# A nanobody against D-xylose 1-dehydrogenase

The target is D-xylose 1-dehydrogenase from Pseudomonadota.

Target sequence: MPQAAYATYPSLNGRTVFITGGASGIGATFVDTFHAQGCKVAFVDLDEAAGQALAAKLGAATAWFRRCDVTDADALQAAIKDAAAALGPITVLINNVANDTRQVAAEVTPEAWRKGLAVNLDPTFIASTTVYPIMKAAGGGAIVNLSSINSILTPGELPTYSAAKGAIDSLSKSLARAWGVDHIRVNALSPGWVITPRQLELWLTPEAEADWEKLTALKDRIMPDDIARAALFLAADDSRMMTGQNMIVDAGRT

Starting nanobody, numbered sequentially along the chain: QVQLVESGGGLVQAGGSLRLSCAASGRGLRVFGAGWFRQAPGKEREFVAVVMWGTGETDYAHSVKGRFTISRDNAKNTVYLQMNSLKPEDTAVYYCAVLAREEGEPIRPYWGQGTQVTVSS

Computed backbone of the complex, before any changes:
Amino acid sequence: MPQAAYATYPSLNGRTVFITGGASGIGATFVDTFHAQGCKVAFVDLDEAAGQALAAKLGAATAWFRRCDVTDADALQAAIKDAAAALGPITVLINNVANDTRQVAAEVTPEAWRKGLAVNLDPTFIASTTVYPIMKAAGGGAIVNLSSINSILTPGELPTYSAAKGAIDSLSKSLARAWGVDHIRVNALSPGWVITPRQLELWLTPEAEADWEKLTALKDRIMPDDIARAALFLAADDSRMMTGQNMIVDAGRT
Amino acid sequence: QVQLVESGGGLVQAGGSLRLSCAASGRGLRVFGAGWFRQAPGKEREFVAVVMWGTGETDYAHSVKGRFTISRDNAKNTVYLQMNSLKPEDTAVYYCAVLAREEGEPIRPYWGQGTQVTVSS
Repeated sequence: MPQAAYATYPSLNGRTVFITGGASGIGATFVDTFHAQGCKVAFVDLDEAAGQALAAKLGAATAWFRRCDVTDADALQAAIKDAAAALGPITVLINNVANDTRQVAAEVTPEAWRKGLAVNLDPTFIASTTVYPIMKAAGGGAIVNLSSINSILTPGELPTYSAAKGAIDSLSKSLARAWGVDHIRVNALSPGWVITPRQLELWLTPEAEADWEKLTALKDRIMPDDIARAALFLAADDSRMMTGQNMIVDAGRT
Repeated sequence: QVQLVESGGGLVQAGGSLRLSCAASGRGLRVFGAGWFRQAPGKEREFVAVVMWGTGETDYAHSVKGRFTISRDNAKNTVYLQMNSLKPEDTAVYYCAVLAREEGEPIRPYWGQGTQVTVSS
């Protein structure tokens, strides 16, 4: 049977894309998907073996990987600058790293709170401000900030994560307004519950099946490819008048 | 109707190996991911390993990492669990689970009936 035909975006061909958290899950799908559109793709992740394997699969002429802890601001800034030196000016940035570890709200210490923000919020700002002069010099760009429907649903077991994602929604709008004059678009992309290896543990339970069937309008599961296709549109010239927005891909959950 | 057929369980000496198989069948079946879970007597079911069908990306419980390997054969809709360096504490009923769609149906999880693995000292 033929596969479903999905859009291609000629405006992405030859662009350099930087992706955080690109070695696994949704991030690895972003790497594959942008590369398949003719992009040169730079990415960072903590998983060195997975990152090296993915970069080798795609080829050194069009893929660049570095192991990087995005909570280390200096390392993240250096990785972005080095990626641009290796692959050319970065004109697409995908801020994807997140950690949604469950918490008991009353037990979250100030240290755990700060650590949660350091992973879930700070890298988005640091990476965005680092690419800004590169994008300005190149005549524009597109930033896609991974948020979550949990910035809207705000579940009680995710106080740090939900706060960070709400901040990303607001930050995206603020940066869009600040940088529109430089032809830089900034949008949030909010996935619903996406099937990843980590989420397979959760979705292979009766409770998760019941929740999905009760709470969504579209009954199919959201796959990483569904999110990646939305990211392509937000990065491509087809969305040239879309900035400061939050695109929600959640099967009608919210 | 989706059917999962597990095989490969049995009795093995500590330090030995077993390979579990789980074949999924159904009308126009598409598989999106699969995993193995286990339940020892008197204990709750626990996660062992999962694999994404498209990318082949995997994850493992800490207690089996380095000893067990999950794999799949997309053409046969079959998931495997290679279990090496088995220990008595690995004794359990092992359940295959598959996230799949039959033609015209939504994606949902399906569970096998389980296969017994017994590791003797």

All structures and effects on binding are computed, based on a prediction model's assessment of the interface, and none was measured.

## CDR2 and nearby changes

Given T58P, the model expected weaker binding than for the starting design, which served as the parent. T58, in the binder's CDR2, had only grazed target P197, and the variant could not be placed on the target with confidence. So slight a contact does not explain the loss. Proline restricts the backbone and removes an amide hydrogen, which may have disturbed the neighbouring binder residue E57.

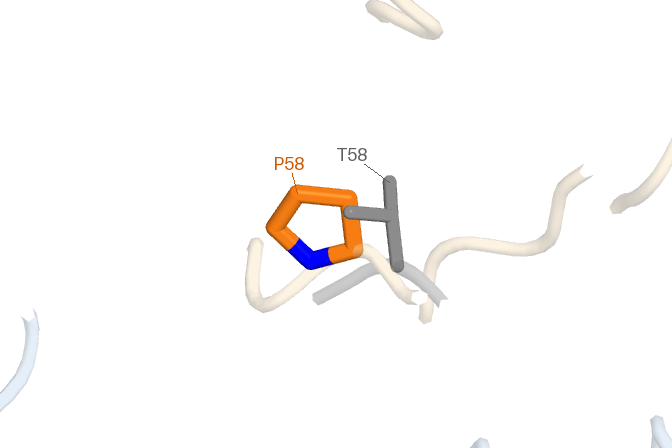
T58P, with no target residue near enough to draw; close-ups show the old side chain in gray, the new one in orange and target residues in blue. The close-ups each come from a single predicted structure, whose polar contacts are dashed; the text counts only contacts that most of the models share.

With M52I+R101E, predicted binding went down. In the parent, CDR2 residue M52 lay against target I195, T196, P197 and L200, while R101 in CDR3 formed a salt bridge with target D220. The variant had no reliable pose. Branched isoleucine may fit that patch less well than flexible methionine, and glutamate would replace an attraction to D220 with repulsion. Either change could have been responsible.

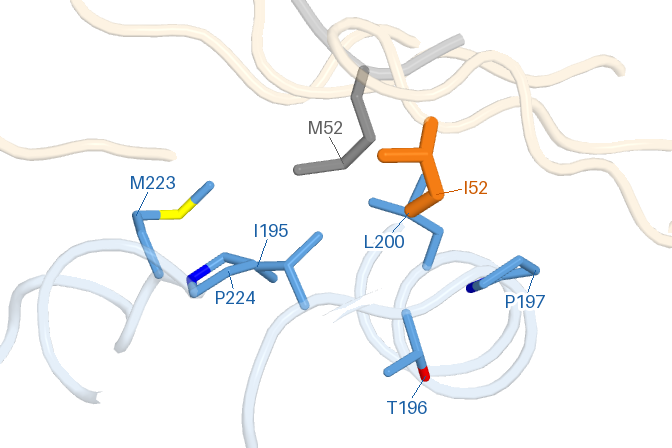
M52I beside target I195, T196, P197 and L200.

The likely effect of V50E+P109V was weaker binding. Binder V50, in CDR2, had rested on target P197 and L200, and P109, in CDR3, on target L204 and E209. The model found no convincing arrangement for the new complex. Burying a charge against nonpolar side chains is usually costly, which makes V50E a plausible cause, although the step did not separate the two changes.

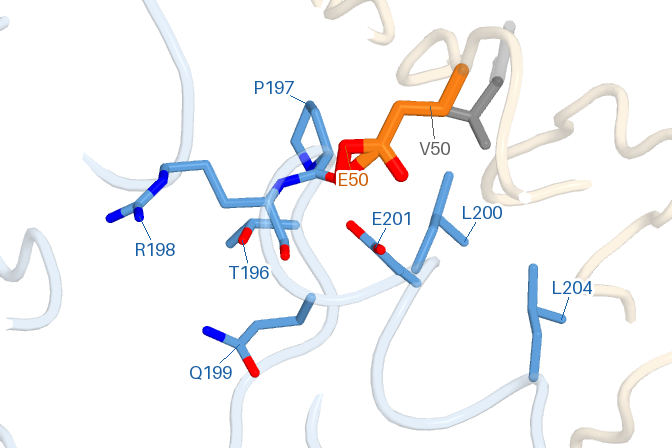
V50E near target P197, L200 and E201.

## CDR3 and the target's K219–M223 loop

The computed outcome of I107R was a loss of binding. The CDR3 isoleucine had nestled against target D220 and R221, and with arginine there the pose became uncertain. A positive side chain might have paired with D220, but it would also have sat beside the positive R221. The site may suit a compact nonpolar residue better than a long charged one.

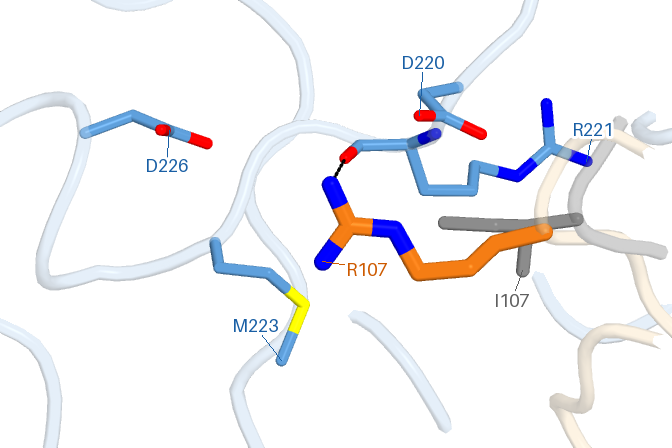
I107R beside target D220, R221 and M223.

Applied to the parent, G33A+P106W favored binding in the prediction, and the variant became the new parent. In CDR3, P106 had touched only target K219, whereas W106 covered both K219 and D220. In CDR1, position 33 just brushed target L200 as either glycine or alanine. The broad tryptophan ring, which can lie along the hydrocarbon part of a lysine, offers the more visible explanation, but neither change was tested alone.

The gain came despite two losses elsewhere. Binder M52 no longer reached target L200, and I107 stopped packing against target D220, though it had a backbone hydrogen bond to that residue in the new parent.

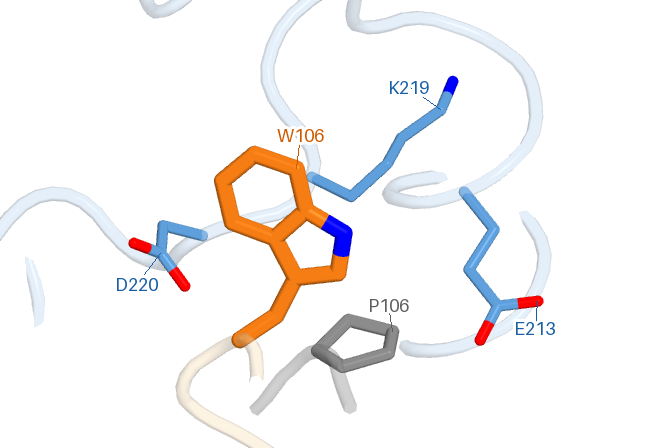
P106W with target E213, K219 and D220.

The I107W variant showed greatly reduced binding in the model and was dropped. Besides its backbone hydrogen bond to target D220, I107 had leaned on target R221. No dependable pose remained with tryptophan. Both larger replacements at this position had now fared poorly, suggesting limited room against the target loop, even though tryptophan had been accommodated one residue earlier.

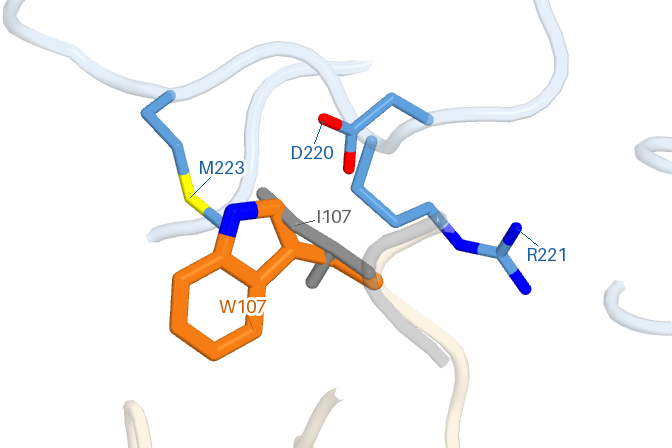
I107W next to target D220, R221 and M223.

Given L99W, the model expected diminished binding. L99, in CDR3, made a nonpolar contact with target I195 in the parent, and the variant's position on the target was unresolved. Tryptophan kept the hydrophobic character but added a large, rigid ring, so crowding is a reasonable guess at the cause.

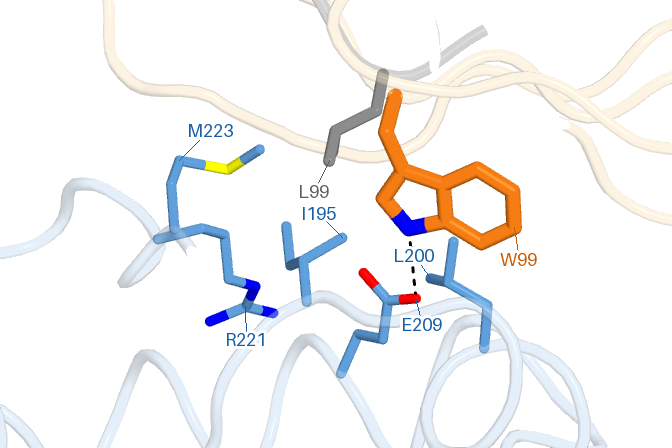
L99W among target I195, L200, E209, R221 and M223.

## CDR1, CDR2 and accompanying CDR3 changes

With E57Y, predicted binding fell sharply. E57, in CDR2, had spanned two parts of the target, lying against S24 and P197 and hydrogen bonding to the backbone of G25. The tyrosine variant could not be docked convincingly. A carboxylate is a good acceptor for a backbone amide, and the bulkier tyrosine probably could not offer its hydroxyl in the same place.

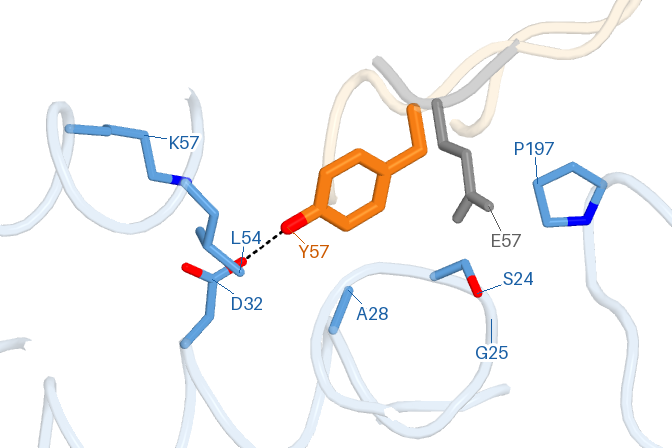
E57Y near target S24, G25 and P197.

The likely effect of F32R+M52H was much weaker binding. F32, in CDR1, had sat against target M223, and binder M52 against target I195, T196 and P197. The model gave no trustworthy pose for the variant. Both changes put polar groups on largely nonpolar surfaces, which may explain the loss, but their shares are unknown. As in the earlier step at position 52, methionine was not replaced on its own.

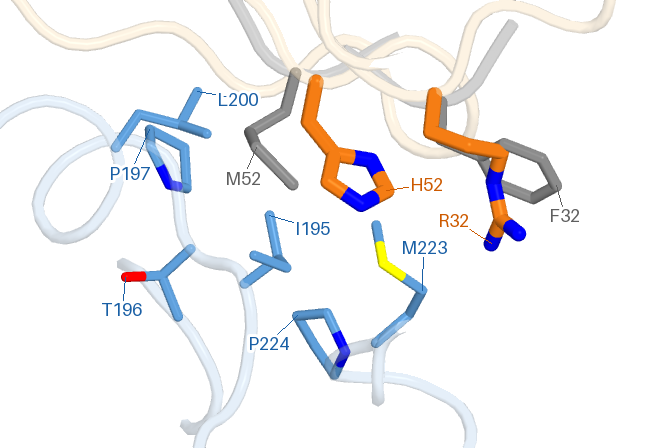
M52H and F32R, with target I195, T196, P197, L200 and M223.

The computed outcome of F32M+A97I was no real change in binding, so the parent was retained. M32 kept the contact with target M223, suggesting that a nonpolar side chain could serve there without being aromatic. At the base of CDR3, I97 packed against target L204, which alanine had scarcely reached. Binder D59 also gained contact with target P197, and I107 with target D220 and M223. These extra contacts brought no clear predicted benefit.

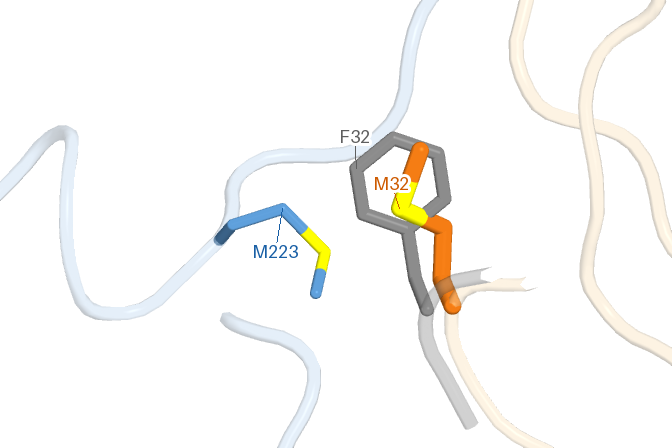
F32M beside target M223.

Applied to the parent, D59L was predicted to favor binding, and it was carried forward. The CDR2 aspartate had placed a negative charge close to the target's negative E201. Leucine removed that pairing and settled against both P197 and E201, while binder I107 gained packing with target D220 and M223. Because this was a single change, the improvement belonged to D59L. It probably reflected relief of charge repulsion together with better nonpolar contact.

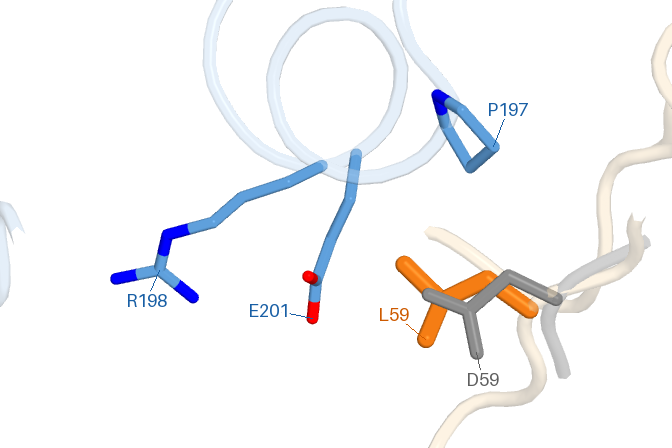
D59L with target P197, R198 and E201.

The T58N+E105G variant showed improved binding in the model and became the parent. Neither position 58 in CDR2 nor position 105 in CDR3 touched the target consistently, before or after, so the contacts do not explain the gain. An indirect effect on loop shape or overall charge is possible. Asparagine retains the backbone amide hydrogen that proline lacked at 58, and glycine may have given CDR3 more freedom beside W106.

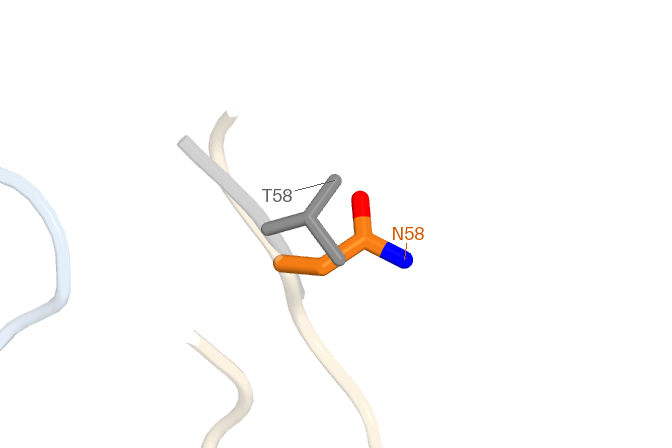
T58N, with no target residue close enough to be shown.

## CDR3 and position 59

Given P109A, the model expected essentially unaltered binding, and the parent kept its proline. P109 had rested against target L204 and E209, both of which the smaller alanine only skimmed. Meanwhile, binder R108 gained a salt bridge with target E213. The two effects may have offset each other, or the proline's packing may have contributed little.

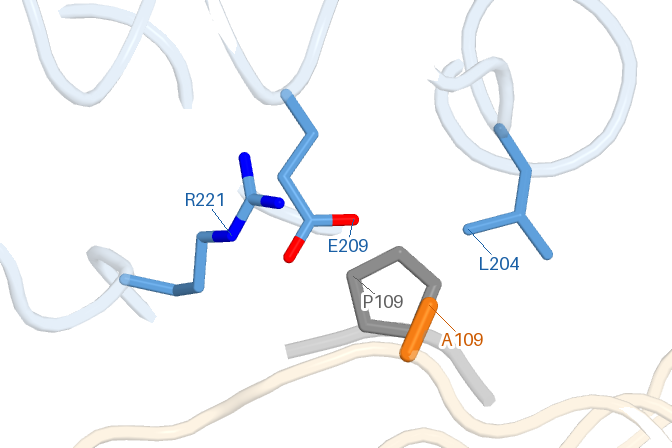
P109A near target L204, E209 and R221.

With L59R+I107G, predicted binding went down, and the parent stood. R59 kept leucine's contacts with target P197 and E201, reached R198 and formed a salt bridge with E201. At 107, glycine gave up isoleucine's packing on target D220, R221 and M223 and its backbone hydrogen bond to D220. It instead made backbone hydrogen bonds with K219 and R221. Elsewhere, binder L99 gained contact with target R221, and R108 formed a salt bridge with target E213.

The new polar contacts were not enough. Losing the isoleucine side chain may have cost more than they returned, but R59 also brought a positive charge near target R198, so neither change can be singled out.

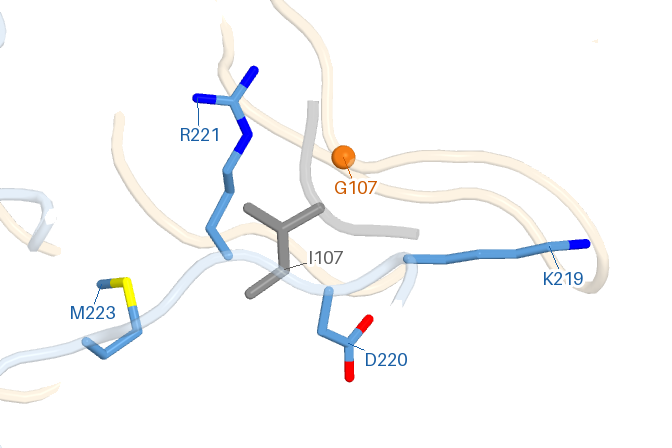
I107G against target K219, D220, R221 and M223.

## The interface as a whole

The best design carried G33A+T58N+D59L+E105G+P106W. It was predicted to bind far better than the starting nanobody, with moderate confidence in the modelled interface.

Final sequence: QVQLVESGGGLVQAGGSLRLSCAASGRGLRVFAAGWFRQAPGKEREFVAVVMWGTGENLYAHSVKGRFTISRDNAKNTVYLQMNSLKPEDTAVYYCAVLAREEGGWIRPYWGQGTQVTVSS

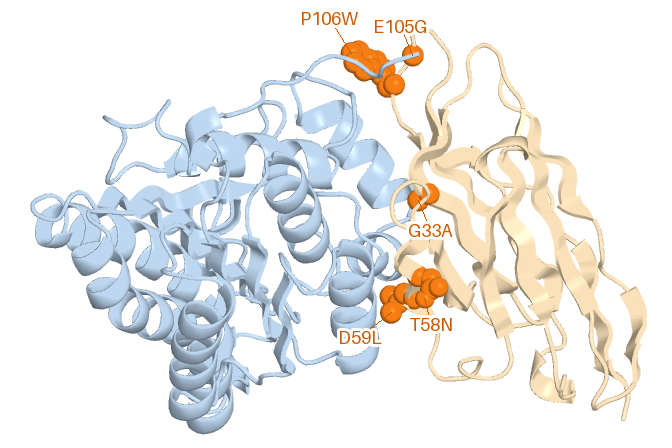
The whole final complex, with the target in pale blue, the binder in pale orange and side chains that differ from the start as orange spheres.

Along the target's I195–L204 stretch, the predictions favored nonpolar side chains of moderate size: binder V50 on P197 and L200, M52 on I195–P197, L99 on I195, and L59 on P197 and E201. Binder framework residues F37, F47 and W111 added contacts with E201 and L204 but were never varied. Beside the target's S24–G25 loop, the model preferred glutamate to tyrosine at binder position 57, probably for its hydrogen bond.

At the target's K219–M223 loop, the favored design offered a broad aromatic residue at 106, a compact hydrophobic one at 107, a positive charge at 101 facing D220, and a nonpolar residue at 32 against M223. Support for W106, R101 and the residues at 32, 50 and 52 came from paired changes and is less certain.

The predictions argued against an acidic residue beside target E201, proline at binder position 58, and bulkier side chains at 57, 99 or 107. Variants that put polar groups on the nonpolar patches also fared poorly, and added contacts or salt bridges did not by themselves ensure better predicted binding.